# A nanobody against a PemK/MazF family toxin

The target is a PemK/MazF family toxin from a type II toxin-antitoxin system of a Marinimicrobia bacterium. The sequence used here may be just one domain of the protein.

Target sequence: MNKNYNKWDIVLIKLRRAAKTFKRPALIISPKQYNSEGLVVILPITSRVDTRMKQMDYYITNWKESGLPKPSLVKLRFATISVRIIDKKIGTLHEEDVFNLLNLL

The binder is a nanobody (VHH) of 120 residues.

Starting design: QVQLQESGGGLVQAGGSLRLSCAASGSTSKLSEMGWYRQAPGKEREQVAGIILIGLTNYADSVKGRFTISRDNDTVYLQMNSLKPEDTAVYYCAARPAVYEGTDLEFNYWGQGTQVTVSS

This is the structural model for those sequences.
């Protein structure tokens, strides 16, 4: 099953640590035509705050409307991933958050 | 299988400029992200700037407007202007390929670091 994902989609990605698989949300930021080549650029999404060092993260204002189950932030750390590790789409980042995030990029 | 070599570090007076370079060699055709990190004594390593092949860049808030990341194939540059003593750190080049299996999203390749010292 090959799915094309759109810019600003929030997806769950399958990650593996110590032979355990778990899912985490991520924000698609690559253009649609780039997505069709089986690769997408994402920003990780987390509900955890790393207090050891301040990093530039975007705190999502409209997390519920965007499909997230709890208050979350976008880490401003790009990663390119294969669409094969995407489990499913869970929402789309709200327009207000898109505008605010773009001002930080 | 990928080696990163930084250059361009050194000692500079506050207000000055430096240009860091990082050349990637080896099996570089799969690299998708490159960037610069820095670590000052007693502090955690932090991202300074990142760049990906489709032209997206990002910067730490503390360097916006002063630093510019750029990339020419497998070489990434960091132009550092209006340097401050707070910019003193070891600067590391980092790179990674696209992730095809669900491991964590950490960088795979790191350079040895180059010292930048900004005197007041």
């Amino acid at each position: 099953m090959n799915k094309n994902y759109n810019k600003w989609d929030i997806v769950l990605i399958k990650l593996r640590r110590a032979a355990k698989t778990f899912k985490r949300p991520a924000l698609i930021i690559s253009p649609k035509q780039y997505n069709s080549e089986g690769l997408v650029v994402i920003l990780p999404i987390t509900s955890r705050v790393d207090t050891r060092m301040k990093q530039m993260d975007y705190y999502i204002t409209n997390w519920k409307e965007s499909g997230l189950p709890k208050p979350s932030l976008v880490k401003l750390r790009f990663a390119t991933i294969s669409v094969r590790i995407i489990d499913k789409k869970i929402g789309t980042l709200h327009e207000e958050d898109v505008f605010n995030l773009l001002n930080l990029l | 299988q990928v080696q990163l070599q930084e250059s361009g570090g050194g000692l500079v007076q506050a207000g000055g400029s430096l240009r860091l370079s990082c050349a990637a060699s080896g099996s570089t055709s799969k690299l998708s992200e490159m960037g610069w990190y820095r670590q000052a004594p007693g502090k955690e390593r932090e991202q300074v700037a990142g760049i990906i092949l489709i032209g997206l860049t990002n910067y730490a808030d503390s360097v916006k407007g002063r630093f510019t990341i750029s990339r020419d194939n497998d070489t990434v540059y960091l132009q550092m202007n209006s340097l401050k003593p707070e910019d003193t750190a070891v600067y590391y080049c980092a790179a990674r390929p696209a992730v095809y299996e669900g491991t964590d999203l950490e960088f795979n390749y790191w350079g040895q670091g180059t010292q930048v010292t900004v005197s007041s």

The site centers on the target's loop L76 to F78 and the strand that follows, A79 to S82. Around them lie L39, V41 and R16 on other strands, I29 in a loop and Y34 in a helix. Residues are numbered sequentially along each chain, without an antibody numbering scheme.

Every structure and every effect on binding described here is computed, and none is measured. Each variant is built from, and compared with, the best design so far, called the parent.

## T57N

The binder's T57, in CDR2, only grazes target F78. The T57N interaction is predicted to lose strength against the parent. The variant cannot be placed on the target with confidence, and so marginal a contact does not explain the loss.

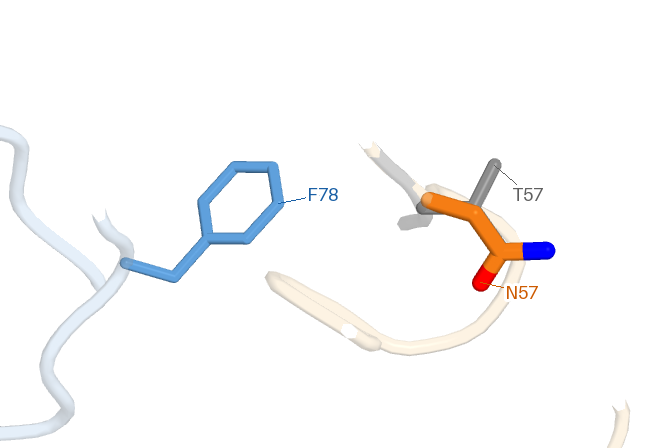
T57N near target F78, with the variant laid onto the parent's pose and, as in all close-ups, the old side chain gray, the new one orange and target residues blue. Each close-up shows one of several predicted models, with close polar atoms joined by dashes; the text counts only contacts that most of the models share.

## N58Q

The binder's N58, also in CDR2, hydrogen bonds to the backbone of target L76 and lies against F78. After N58Q, the binder is predicted to hold on about as tightly as the parent does. Glutamine keeps both interactions and adds packing with L76, so a longer amide seems to fit without offering any advantage.

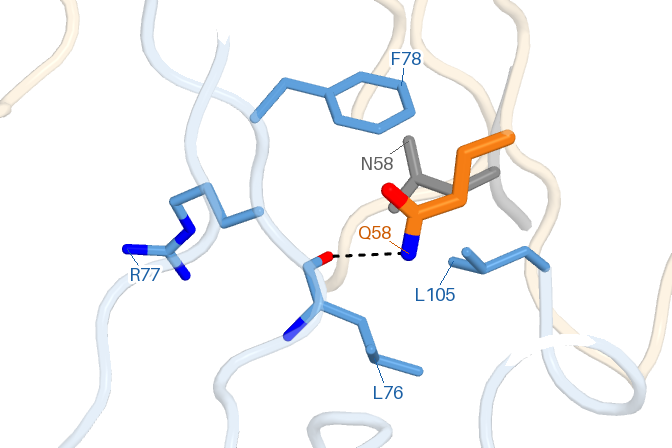
N58Q among target L76, R77, F78 and L105.

## Y100W and L105V

In CDR3, the binder's Y100 rests on target L39 and S82, while its L105 touches target A79 and makes a backbone hydrogen bond to R77. With Y100W and L105V, the binder is expected to underperform the parent. No reliable pose emerges. The larger ring may crowd the interface, or the shorter valine may pack poorly, but the two effects cannot be separated.

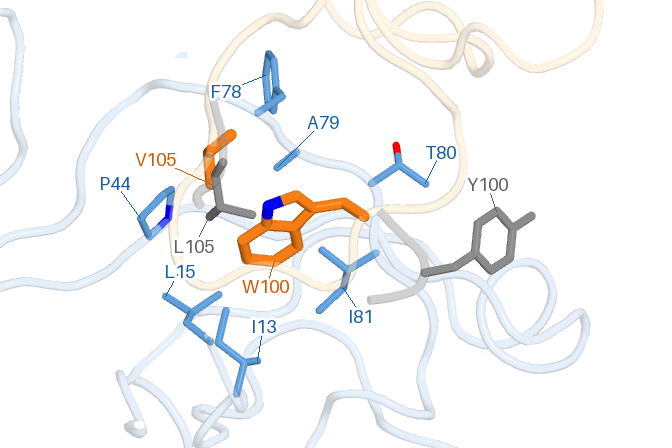
Y100W and L105V laid onto the parent's pose, with target I13, L15, P44 and F78 to I81.

## E101D

The binder's E101, in CDR3, forms a salt bridge with target R16. Predicted binding with E101D worsens. The pose becomes uncertain even though the charge is preserved. Aspartate holds its carboxylate closer to the backbone, which might disturb the loop, but there are no dependable contacts to confirm this.

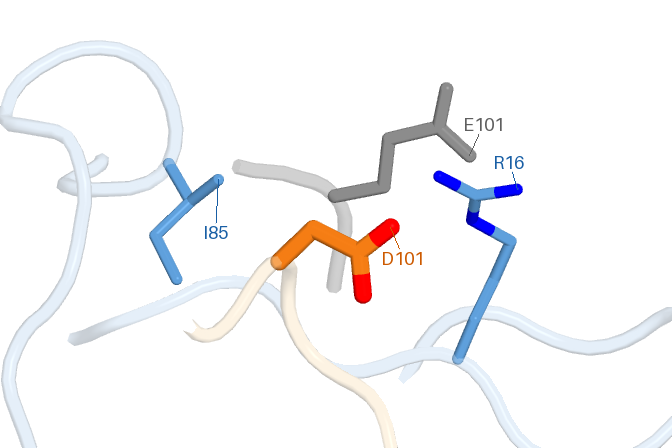
E101D with target R16 and I85.

## G102A

The binder's G102, in CDR3, shares a backbone-to-backbone hydrogen bond with target R16. The modelled G102A interaction keeps the strength of the parent. Alanine retains that bond and touches target K14 and L15, and the binder's D104 also pairs with the R16 backbone. There appears to be room for a methyl group, although the extra contacts bring no net gain.

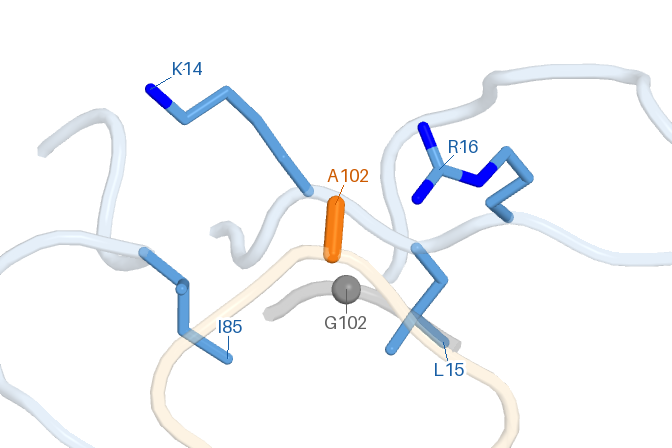
G102A beside target K14, L15, R16 and I85.

## R96V

The binder's R96, in CDR3, sits close to target R77, one positive charge beside another. After R96V, the binder is predicted to grip more loosely than the parent does. The variant has no dependable pose. Removing a like charge might seem helpful, but the arginine probably contributes something that outweighs the repulsion.

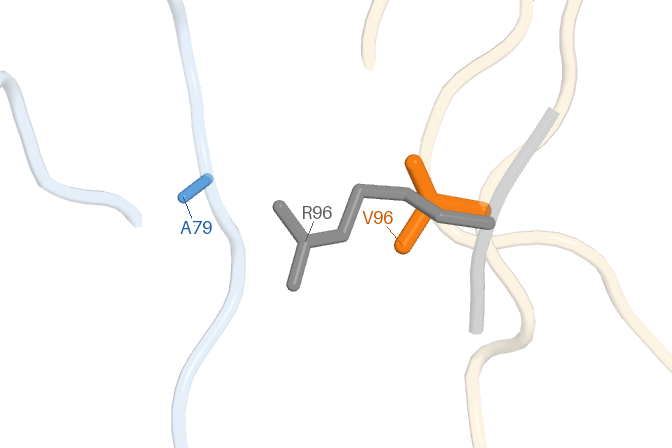
R96V near target A79, with the variant laid onto the parent's pose.

## Y59N and A98G

The binder's Y59, in CDR2, brushes target M56, and its A98, in CDR3, nestles against target L39 and T80. A binder carrying Y59N and A98G is expected to fall short of the parent. Its placement on the target is uncertain. Glycine gives up a methyl group and may loosen CDR3, but the loss of the tyrosine could equally be responsible.

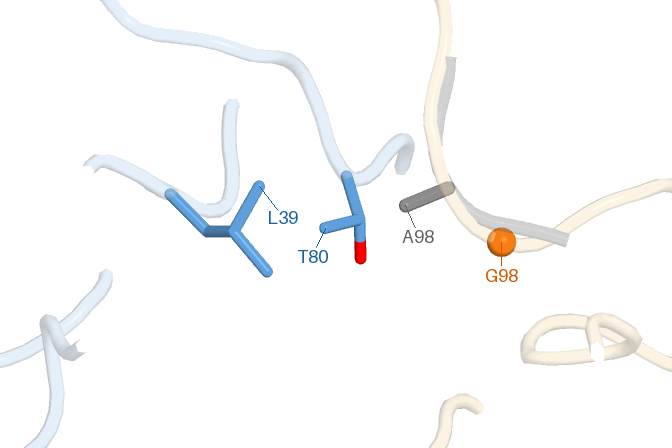
A98G with target L39 and T80.

## N58L

This substitution returns to the binder's N58, which hydrogen bonds to the backbone of target L76 and touches F78. Predicted binding with N58L improves, and the variant becomes the parent.

Leucine gives up the hydrogen bond and settles against target L76, R77, F78 and L105. Elsewhere, the binder's E33 reaches target F78, its Q47 meets target M56, and its D104 forms a salt bridge with target R17. Since glutamine made no difference, the likely lesson is that this largely nonpolar patch is better served by a hydrocarbon side chain than by an amide.

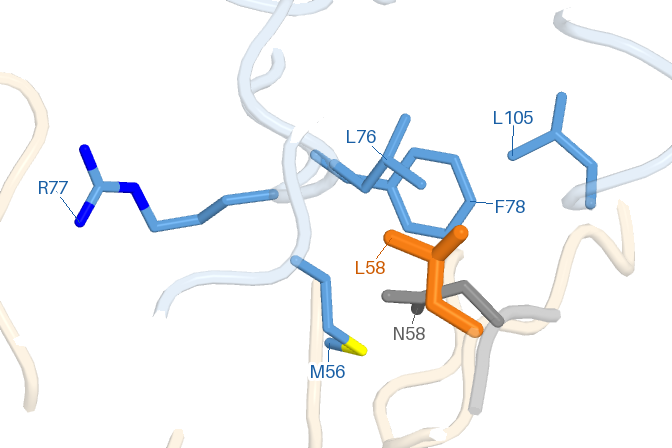
N58L among target M56, L76, R77, F78 and L105.

## Y100F

In the new parent, the binder's Y100 leans on target L39. The Y100F interaction is computed to match the parent in strength. Phenylalanine instead contacts target A79, and its backbone hydrogen bonds to that of T80. The hydroxyl seems dispensable, though the shifted contacts make this more than a simple deletion. Tyrosine is retained.

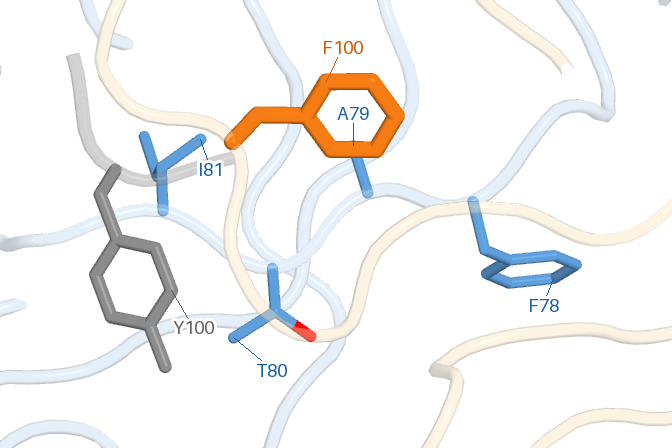
Y100F with target F78 to I81, the parent laid onto the variant's pose.

## G102Y

The binder's G102 again starts from its backbone hydrogen bond with target R16. After G102Y, the modelled hold on the target is looser than the parent's. The ring reaches target I13, L15 and I85, but the backbone bond disappears, as does the salt bridge between binder E106 and target R77. Where alanine fits, a large ring probably pushes CDR3 out of position.

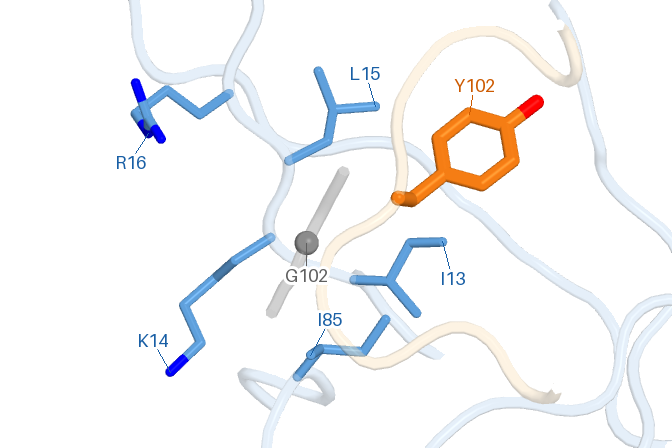
G102Y among target I13 to R16 and I85.

## A98V and E106D

In CDR3, the binder's A98 now touches target T80, and its E106 forms a salt bridge with target R77. With A98V and E106D, the binder is expected to outbind the parent, and both substitutions are carried forward.

Valine contacts target L39 as well as T80, while aspartate preserves the salt bridge. Fuller nonpolar packing and a shorter, less flexible acid are both plausible benefits, but neither substitution is tested alone.

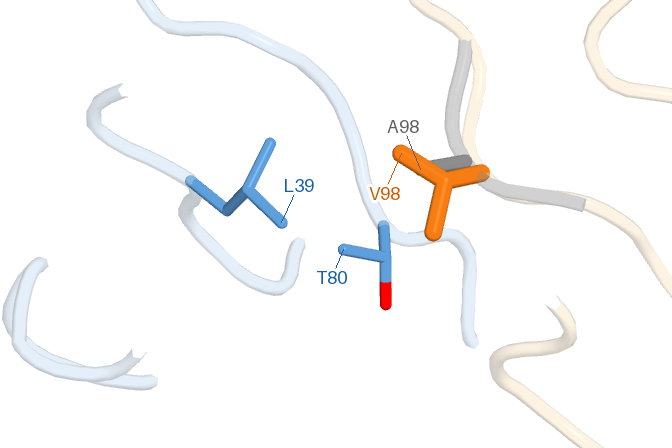
A98V with target L39 and T80.

## I52T

The binder's I52, in CDR2, lies against target V41 and F78. Predicted binding with I52T improves, making this variant the parent.

Threonine keeps the F78 contact and loses the one with V41. Meanwhile the binder's E33, in CDR1, regains interactions seen in the starting design: it touches target A79 and hydrogen bonds to both the side chain and the backbone of T80. A smaller, more polar residue at position 52 may let that glutamate settle against the strand.

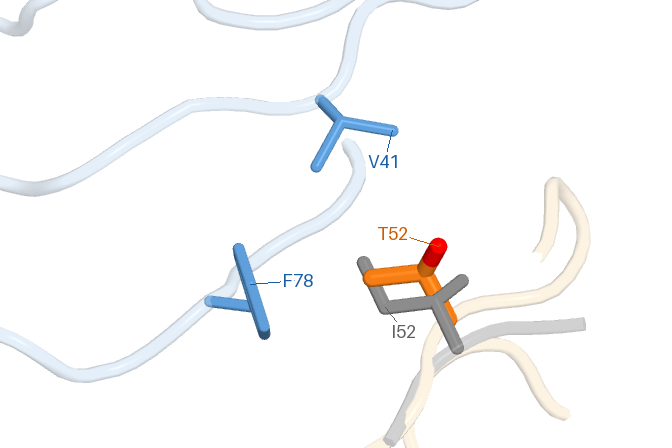
I52T with target V41 and F78.

## S32G

The binder's S32, in CDR1, rests against target T80. The S32G interaction is predicted to gain strength over the parent, and the substitution is kept.

Glycine scarcely reaches T80, and the binder's V99 loses its contact with target I81, so the contacts do not account for the gain. Relief of crowding or extra backbone freedom beside binder E33 is a possibility.

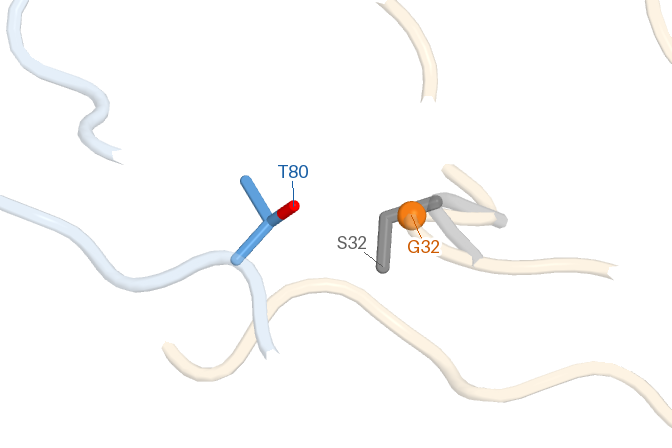
S32G beside target T80.

## R96I

In this parent, the binder's R96 lies against the like-charged target R77 and hydrogen bonds to the backbone of F78. After R96I, the binder is predicted to hold on more loosely than the parent does. Isoleucine makes only glancing contact with either residue, although the binder's V99 recovers target I81. Together with R96V, this suggests that arginine's reach and hydrogen bonding are worth more than the cost of its charge.

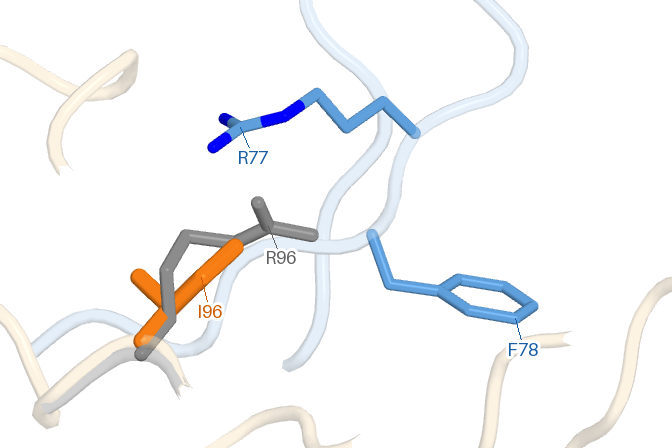
R96I with target R77 and F78.

## E101G

The binder's E101 still forms its salt bridge with target R16. With E101G, the binder is expected to track the parent closely. Glycine takes over the backbone hydrogen bond to R16 from binder G102. The binder's V98 and V99 gain contact with target I81, and its Y100 with target S82.

The salt bridge thus seems replaceable if the loop can readjust, and its loss alone is unlikely to explain the earlier E101D result. Glutamate stays.

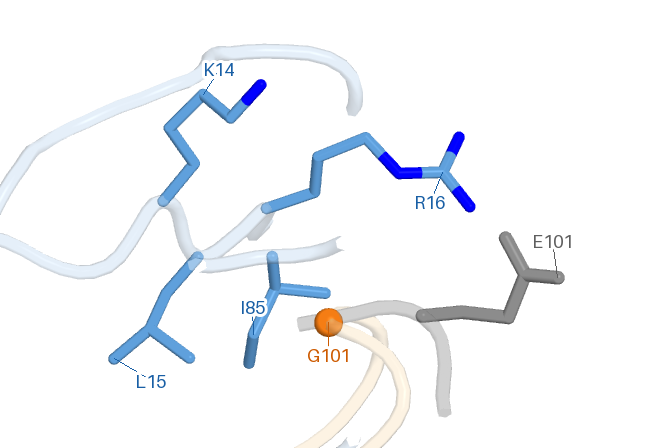
E101G near target K14, L15, R16 and I85.

## T57W

The binder's T57 remains at the margin of target F78. Predicted binding with T57W holds. Tryptophan is just as peripheral, and new salt bridges from binder D104 to target R17 and from binder D106 to target K75 bring no overall benefit. The position evidently has room for bulk, which leaves the asparagine result unexplained. Threonine is retained.

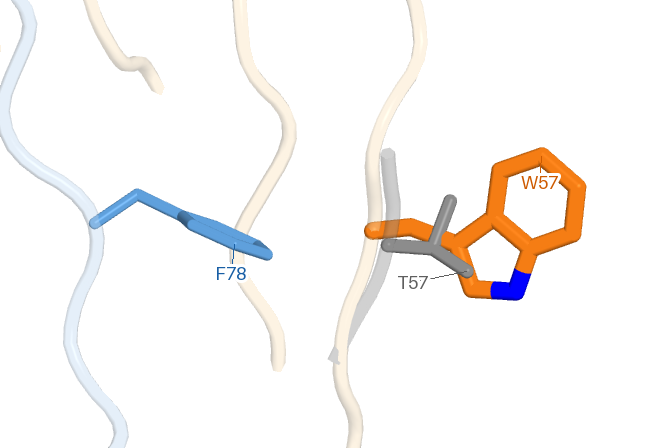
T57W near target F78.

## L58F and Y100N

The binder's L58 sits against target M56, L76 and F78, while its Y100 now only skims target L39, S82 and I85. The modelled interaction with L58F and Y100N loses strength against the parent.

Phenylalanine keeps M56 and F78 but loses L76, and asparagine just brushes S82 and I85. The binder's V99 gains target I81, but its E33 loses the A79 contact and the hydrogen bonds to T80. That disruption may explain the decline, though it cannot be assigned to either substitution.

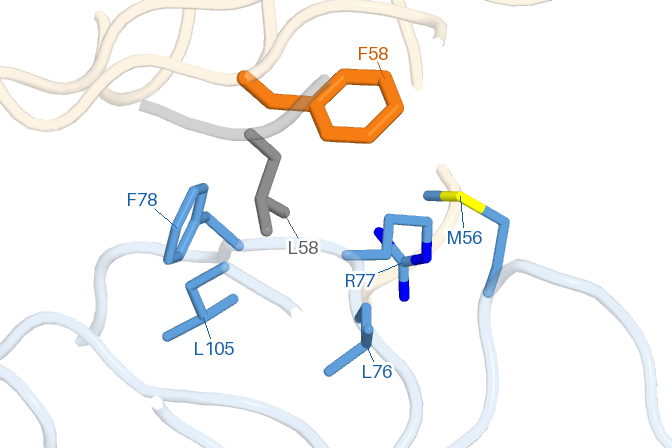
L58F among target M56, L76, R77, F78 and L105.

## The resulting design

The best design overall carries S32G, I52T, N58L, A98V and E106D. It is predicted to bind far better than the starting design, and its interface is modelled with confidence.

Final sequence: QVQLQESGGGLVQAGGSLRLSCAASGSTSKLGEMGWYRQAPGKEREQVAGITLIGLTLYADSVKGRFTISRDNDTVYLQMNSLKPEDTAVYYCAARPVVYEGTDLDFNYWGQGTQVTVSS

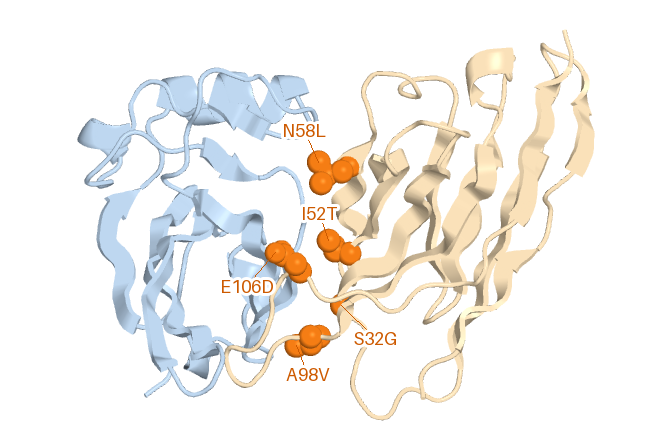
The final complex, with the target pale blue, the binder pale orange and the side chains that differ from the start shown as orange spheres.

## What the target wants

The predictions favor nonpolar cover around target F78. The binder supplies it with L58, which also meets target M56 and L76, and with L56, while I54 extends the surface to target S30, Y34 and V41. At binder position 52, the smaller threonine is preferred to isoleucine, and in the final model it touches both target V41 and F78.

Along the adjoining strand, the favored design relies on hydrogen bonds. The binder's E33 engages target T80, its V99 backbone pairs with target T80 and S82, and its R96 reaches the backbone of target F78. Glycine suits binder position 32, and valine at 98 is favored in combination with aspartate at 106, which pairs with target R77. At target R16, the binder's E101 provides a salt bridge that appears optional, while position 102 keeps its backbone bond with glycine or alanine.

The predictions argue against a bulky ring at binder position 102, valine or isoleucine at 96, aspartate at 101 and asparagine at 57. They also disfavor the pairs Y100W with L105V, Y59N with A98G, and L58F with Y100N. On this surface, added contacts do not reliably improve predicted binding, and a nearby like charge is not reason enough to remove a residue.